The target was a DUF2383 domain-containing protein, with this sequence: MTGNIELLNYIHQNSEMGQDAINQLIPIVEDDTFKQNLESQFNEYKKIYNKAKTKIQEMDKDAKGINPLSKASSYMMINLKTLLNKSPSHISEMLIQGSTMGTVDITKKLQEYNDADKEILDLGNQLLQFEQRNIEELKRFLH

The starting design was this minibinder: SSEELKELEDQLHEVIGEFIETDSLEEAEELLEEFEELLQEYAEVAEEEGDADDENTVINLRRNFYMTKFALEKNQ

Folding the sequences together gives this model.
């Protein structure tokens, strides 16, 4: 049995988490250049999310969203608005750490499900390459 | 997920709710320590049971924990 649906579900959920995280931060960022970077990153996650969703549907399956506990935990960061250091350098470093963990996690998933179809492995590598580019772009906001 | 994971999920939901409602940095740090302990227990049970969805939940919770912890550490 190939790991097609398992890898697609991870990609779909991870890209949803990425969209949620970015969308929560856009309102608190005041720098226009940083905000435009975040909007670009949101759109990249959305593209990967939609590709994964489409492929799951082609397999006659329903795409699973992130579970309620995962969703609830994502709100912990948003409620730090009064406690969070909102400087571009702090926010970018926080996002770099998140994307770095994401590169490790997708790398492990690609190795775990290395028997998945090439098209699905290619989508996972697209997510990995995007996370790597995201880290490089975010470095521009470090002080 | 199993009954054991559901119990831990209920506890994690309660800690998250308290964290969202607090405006005390000291209380937020204490709640993160409690979250970390529950997350470790959840991760051990999820690994033992081997369900891919539960393991993905661990990945999500762990990432959100570390990002939140980082956000608080620079708030001084």
């Amino acid at each position: 049995m190939t790991g097609n649906i398992e890898l697609l579900n991870y990609i779909h959920q991870n890209s949803e988490m990425g969209q949620d995280a970015i969308n929560q931060l856009i309102p608190i960022v005041e720098d226009d250049t940083f905000k435009q970077n975040l909007e670009s990153q949101f759109n990249e996650y959305k593209k990967i999310y939609n590709k994964a969703k489409t492929k799951i549907q082609e397999m006659d399956k329903d795409a699973k969203g992130i579970n309620p506990l995962s969703k609830a935990s994502s709100y912990m960061m948003i409620n730090l608005k009064t406690l969070l250091n909102k400087s571009p350098s702090h926010i970018s470093e926080m996002l770099i750490q998140g994307s770095t963990m994401g590169t490790v996690d997708i790398t492990k998933k690609l190795q775990e499900y290395n028997d998945a179809d090439k098209e699905i492995l290619d989508l996972g590598n697209q997510l990995l390459q995007f996370e790597q580019r995201n880290i490089e772009e975010l470095k521009r906001f470090l002080h | 997920s199993s009954e054991e994971l559901k119990e831990l999920e209920d506890q994690l939901h309660e800690v998250i709710g308290e964290f969202i409602e607090t405006d005390s940095l000291e209380e937020a740090e204490e709640l993160l320590e409690e979250f970390e302990e529950l997350l470790q227990e959840y991760a051990e049970v999820a690994e033992e049971e081997g369900d891919a969805d539960d393991e993905n939940t661990v990945i999500n919770l762990r990432r959100n924990f570390y990002m939140t912890k980082f956000a608080l550490e620079k708030n001084q």

Every structure and change in binding described here was computed by a model, not measured.

The first variant was p.Asn56Tyr + p.Phe70Asn, and computed binding went down. Binder position 56 traded a hydrogen bond to target Lys109 for one to the backbone of Glu6, plus packing against Tyr10 and Gln13. The binder's Phe70 had covered target His90, Glu93, Met94 and Gln97, whereas asparagine only grazed Gln97. Losing that aromatic cover may have been costly, though either replacement could have been responsible. The starting design remained the running best.

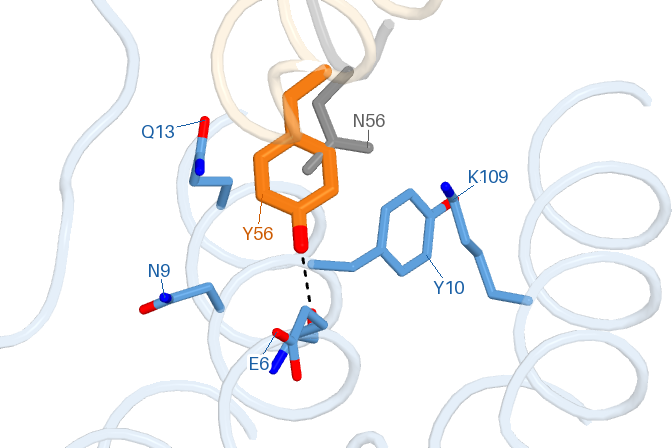
Binder p.Asn56Tyr near target Glu6, Tyr10, Gln13 and Lys109, with the old side chain gray, the new one orange and target residues blue. Throughout, dashed lines are the polar contacts of just the one model drawn; a bond that most other predictions lack is treated as absent in the text.

With p.Leu32Asn + p.Asn64Leu, computed binding stayed about level. Binder residue 32 hardly reached target Met76 in either form. At binder position 64, a hydrogen bond to target Ser73 gave way to packing against Met17, Ser73 and Ser74, perhaps an even exchange. Neither replacement was kept.

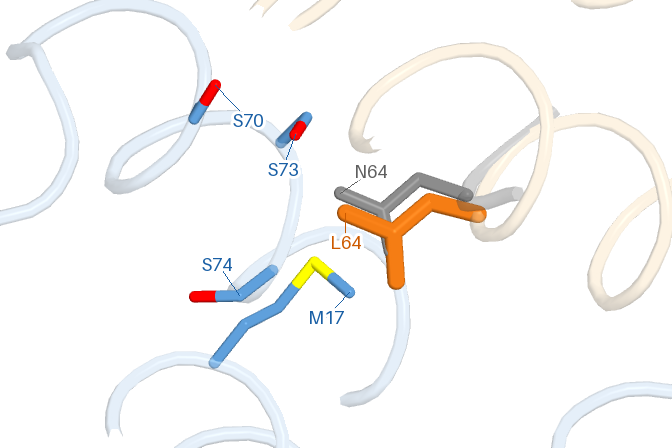
Binder p.Asn64Leu beside target Met17, Ser73 and Ser74.

Next came p.Phe19Ile + p.Arg62Phe + p.Asn75Leu, which left computed binding much the same and was set aside. The binder's Ile19 held on to target Met76 but not Leu80, and its Phe62 found no lasting partner. Binder Leu75, whose side chain cannot form hydrogen bonds, gave up asparagine's bond to the backbone of target Leu83 and leaned on Leu84 instead.

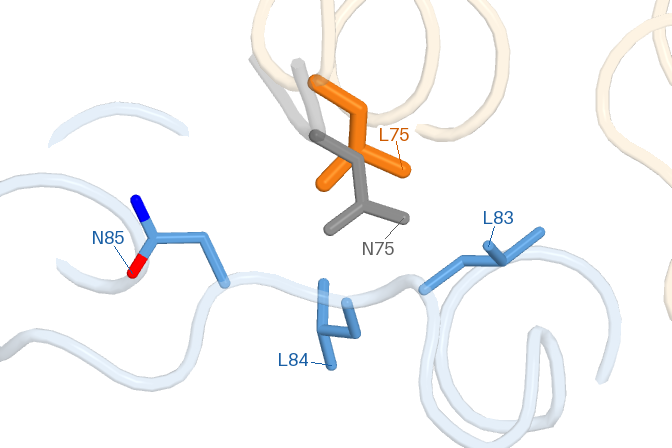
Binder p.Asn75Leu beside target Leu83, Leu84 and Asn85.

For p.His13Leu + p.Ile20Val + p.Phe70Trp, computed binding was essentially unchanged. Each new side chain inherited its predecessor's target partners: Leu69 for leucine, Tyr75 for valine, and His90, Glu93, Met94 and Gln97 for tryptophan. That continuity plausibly explained the result, and the starting design stood.

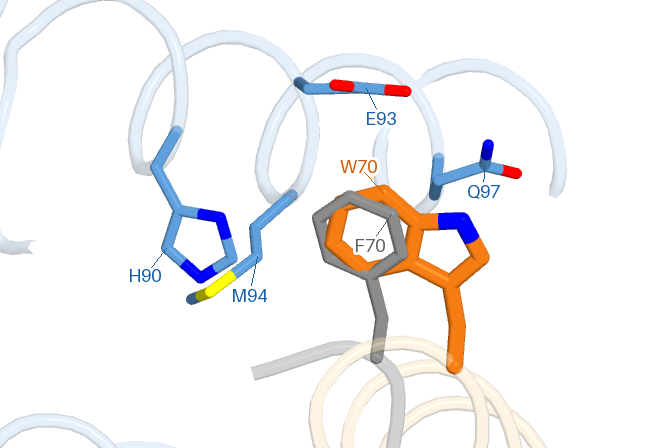
Binder p.Phe70Trp with target His90, Glu93, Met94 and Gln97.

The variant p.Leu61Ile + p.Arg63His made little difference to computed binding. Binder position 61 extended its reach from target Leu69 to Ser70 and Ser73, while the histidine added target Met17 and Gly98 to arginine's contact with Met101. Touching more residues was apparently not enough, and the pair was dropped.

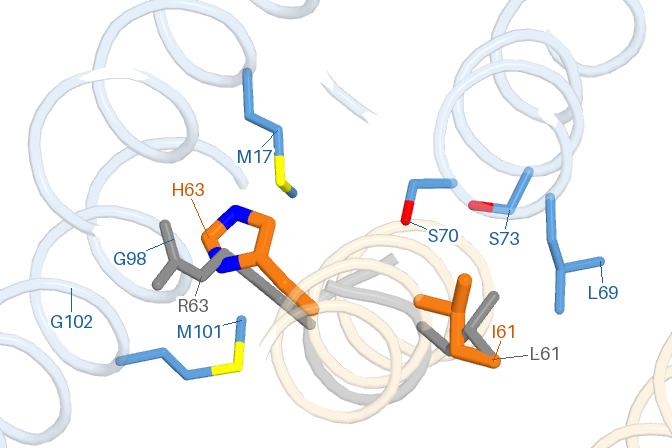
Binder p.Leu61Ile + p.Arg63His among target Met17, Leu69, Ser73 and Met101.

When p.Arg63His + p.Tyr66Val was tried, computed binding held roughly steady. The binder's His63 lay against target Gly98 and Met101, and its Val66 still reached Met101, as tyrosine had. That flexible methionine seemed to accept quite different neighbours. The running best did not change.

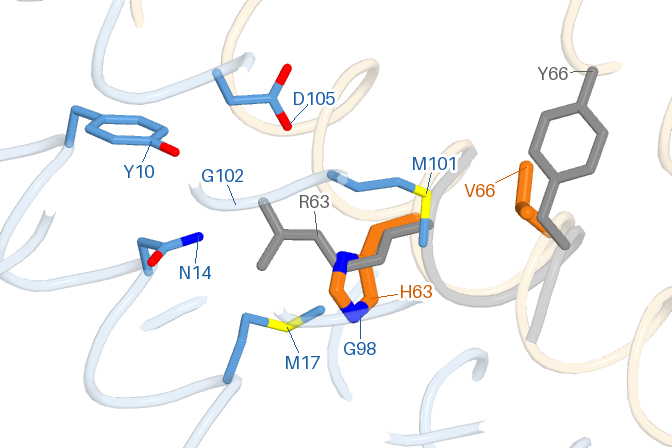
Binder p.Arg63His + p.Tyr66Val near target Gly98, Met101 and Asp105.

After p.Phe19Ile + p.Met67Val, computed binding was about where it had been, and the variant was not adopted. Binder Ile19 again kept target Met76 and lost Leu80. Binder Val67, shorter than methionine, let go of target Leu95 and Gly98 but retained Met77 and Met94 and added Gln97. Smaller hydrophobic side chains may have sufficed because they still met the target's methionines.

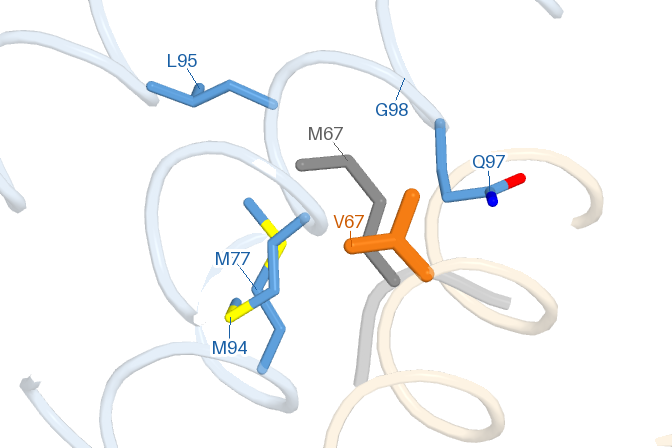
Binder p.Met67Val with target Met77, Met94, Leu95, Gln97 and Gly98.

The pair p.Arg62Lys + p.Phe70Trp produced no clear shift in computed binding. The binder's Arg62 had merely brushed target Met101, and lysine made no stable contact. Its Trp70 rested on target Glu93, Met94 and Gln97 but missed His90, so the larger ring reached nothing new. Neither was carried forward.

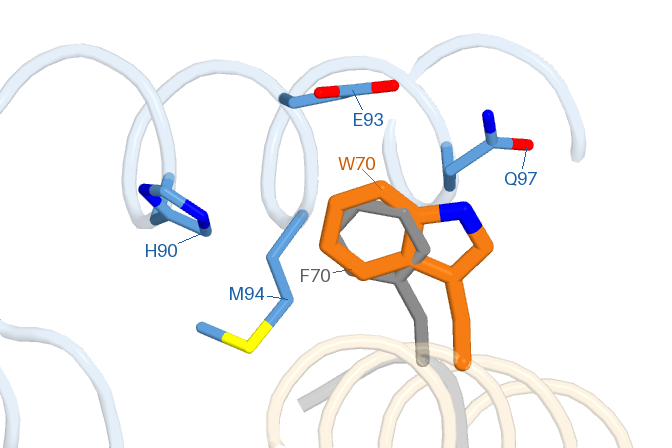
Binder p.Phe70Trp alongside target His90, Glu93, Met94 and Gln97.

With p.Leu61Phe + p.Arg62Lys, computed binding remained similar. Binder Phe61 added target Ser70 and Ser73 to the existing Leu69 contact, while the lysine scarcely engaged. Nearby, the binder's Asn60 lost its hydrogen bond and packing with target Ser70, so gains and losses may have cancelled. The starting design was still the running best.

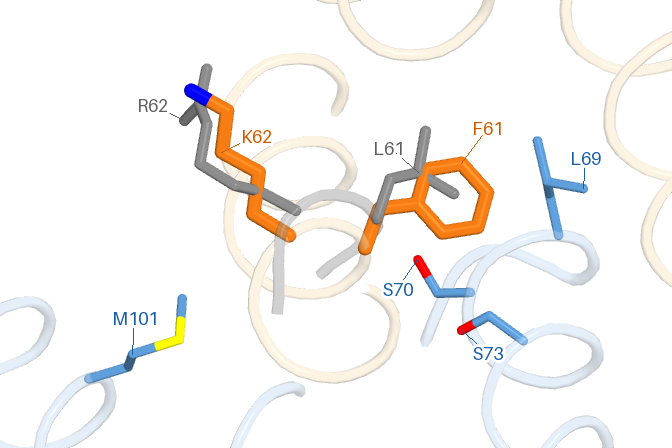
Binder p.Leu61Phe + p.Arg62Lys near target Leu69, Ser70, Ser73 and Met101.

Then came p.Leu12Gln + p.Ile20Val, and computed binding went up. Binder Gln12 sat against target Leu69, as leucine had. Binder Val20 kept the contact with target Tyr75, and its backbone gained a hydrogen bond to target Asn79. A smaller side chain may have allowed a closer approach, but the same valine had earlier brought neither that bond nor a gain in different company, so the credit belonged to the pair. This variant became the running best.

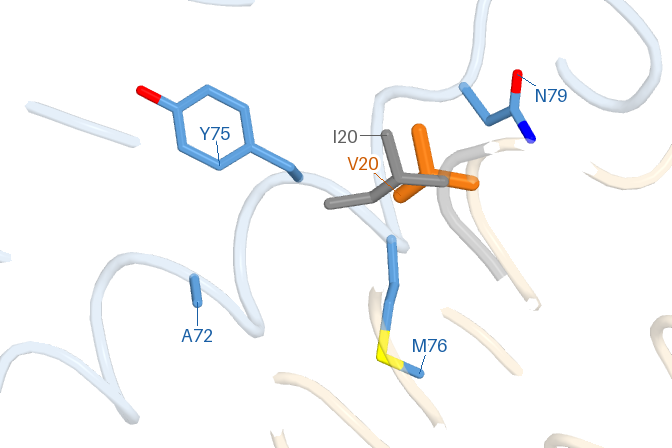
Binder p.Ile20Val beside target Tyr75, Met76 and Asn79.

On that background, p.Phe19Gly + p.Lys74Arg sent computed binding sharply down and was discarded. Binder position 19 lost its packing against target Met76, although its backbone bonded to Asn79. Binder position 74 exchanged contact with target His90 for a salt bridge to Glu93, and elsewhere the binder's Arg63 lost one to target Asp105. Since isoleucine had been tolerated at position 19, a likely cause was removing the hydrophobic side chain altogether, especially as glycine also tends to destabilize helices.

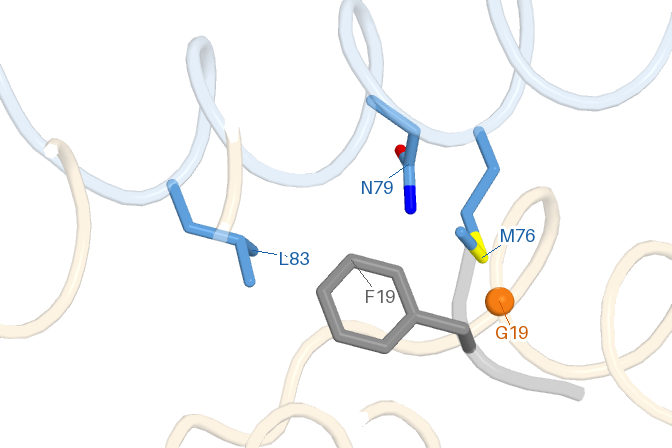
Binder p.Phe19Gly with target Met76, Asn79 and Leu83.

Under p.Ile16Leu + p.Asp53Val, computed binding went down a long way. Binder Leu16 touched the same target residues as isoleucine, Ala72, Ser73 and Met76, but the binder's Phe35 came away from that methionine. Valine at binder position 53 abolished the packing and salt bridge with target Lys64. The missing charge, leucine's different branching, or both could have mattered. The running best was retained.

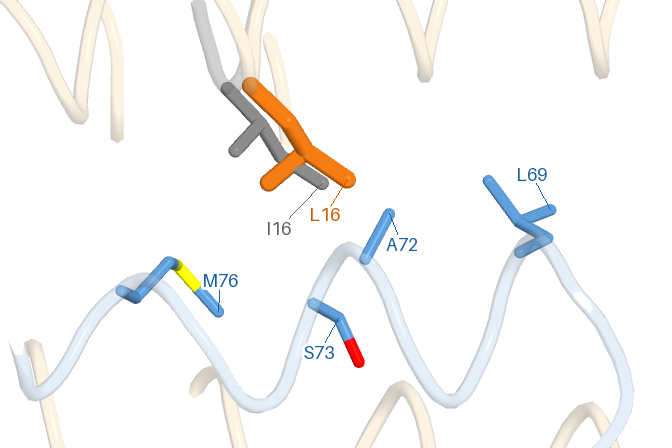
Binder p.Ile16Leu among target Ala72, Ser73 and Met76.

The variant p.Asn56Trp + p.Asn60Trp brought computed binding down. Binder Trp56 lay along target Glu6, Asn9 and Gln13. Binder Trp60 spread from target Met17 and Ser70 onto Tyr10, Gln13 and Asn14, hydrogen-bonding to Gln13. However, the asparagines' bonds to target Lys109 and Ser70 disappeared, and two bulky rings a helical turn apart may have crowded this surface. Both were dropped.

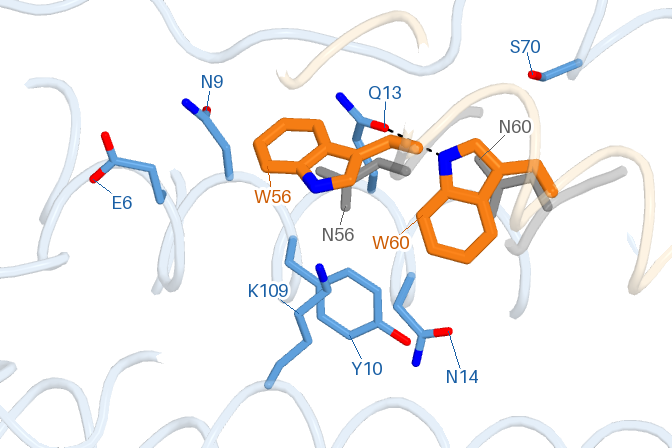
Binder p.Asn56Trp + p.Asn60Trp near target Tyr10, Gln13, Ser70 and Lys109.

With p.Met67Gln + p.Ala71Gly, computed binding went down, leaving the running best in place. The binder's Met67 had nestled among target Met77, Met94, Leu95 and Gly98, and glutamine kept only Met94 and Gly98. A polar amide probably suited this greasy patch less than methionine or valine did. Binder Gly71 made a backbone hydrogen bond to target His90, but may also have loosened its own helix.

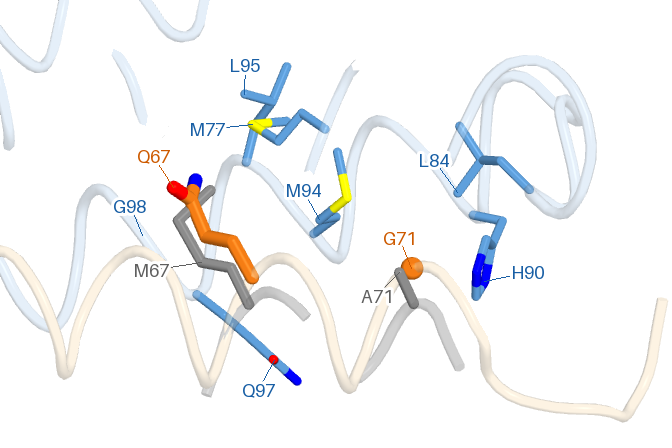
Binder p.Met67Gln + p.Ala71Gly with target Met77, His90, Met94 and Leu95.

Next was p.Val45Thr + p.Asn60Phe + p.Tyr66Phe, for which computed binding went up. Binder Phe60 gave up the hydrogen bond to target Ser70 but kept packing there and on Met17, adding Tyr10, Gln13, Asn14 and Ile66. Binder Phe66 met target Gln97 as well as Met101, while binder position 45 still had no steady partner. An aromatic ring at position 60 plausibly helped when it was smaller than tryptophan and the binder's Asn56 was preserved, though no variant isolated it. All three replacements entered the running best.

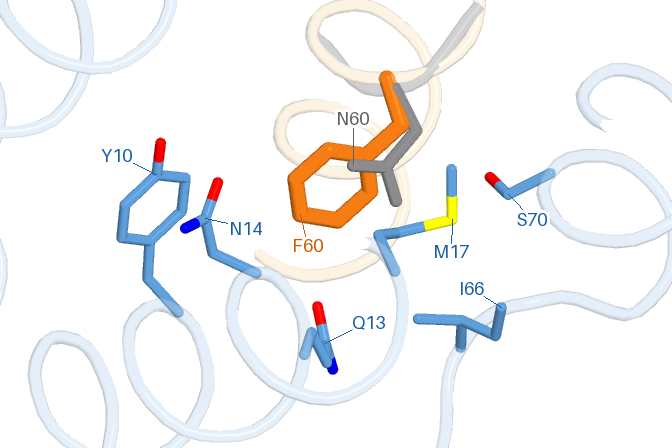
Binder p.Asn60Phe among target Tyr10, Gln13, Asn14, Met17, Ile66 and Ser70.

Adding p.Phe70Trp + p.Ala71Gln moved computed binding up. Binder Trp70 kept target His90, Glu93 and Met94 and reached Gln97, which phenylalanine no longer did. Binder Ala71 had bonded to target His90 through its backbone, whereas glutamine both hydrogen-bonded to His90 and packed against it and Leu83. The tryptophan had appeared twice without a gain, which suggested a role for glutamine or the altered background without proving either. Both replacements were kept.

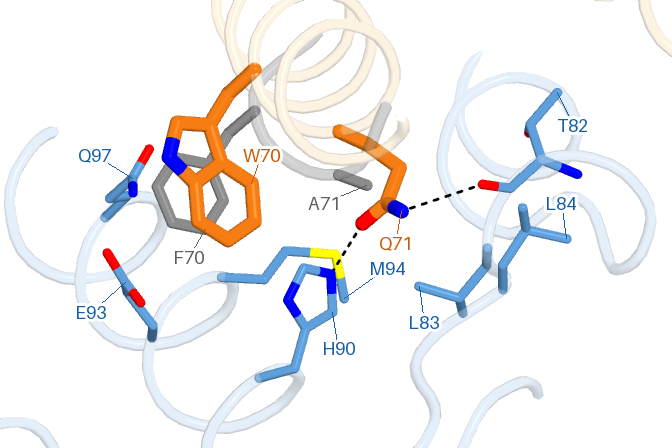
Binder p.Phe70Trp + p.Ala71Gln beside target Leu83, His90, Glu93, Met94 and Gln97.

That variant was the best overall, with computed binding far above the start and a confidently predicted interface. It carried p.Leu12Gln + p.Ile20Val + p.Val45Thr + p.Asn60Phe + p.Tyr66Phe + p.Phe70Trp + p.Ala71Gln, giving this sequence: SSEELKELEDQQHEVIGEFVETDSLEEAEELLEEFEELLQEYAETAEEEGDADDENTVIFLRRNFFMTKWQLEKNQ

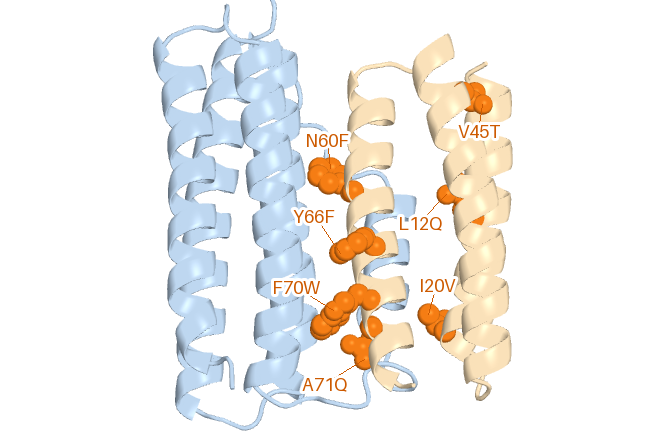
The whole final complex, with the target pale blue, the binder pale orange and side chains that differ from the start as orange spheres.

Taken together, the predictions favored a binder whose first and third helices laid hydrophobic side chains over the target's methionines. On the first, Ile16 and a phenylalanine or isoleucine at 19 covered target Met76, flanked by the binder's Gln12 and Val20 on target Leu69 and Tyr75. On the third, they favored phenylalanine at 60 against target Tyr10 and Met17, nonpolar residues at 66 for target Met101 and at 67 for target Met77 and Met94, and an aromatic ring at 70 with glutamine at 71 around target His90. Small polar residues, the binder's Asp53 and Asn56, supplied hydrogen bonds around target Gln13 and Lys109, while binder positions 61 to 64 tolerated the replacements tried.

The binder changes to avoid, each seen only alongside another replacement, were glycine at 19 or 71, a polar amide at 67 or 70, bulky rings at 56, and leucine at 16 combined with loss of the charge at 53.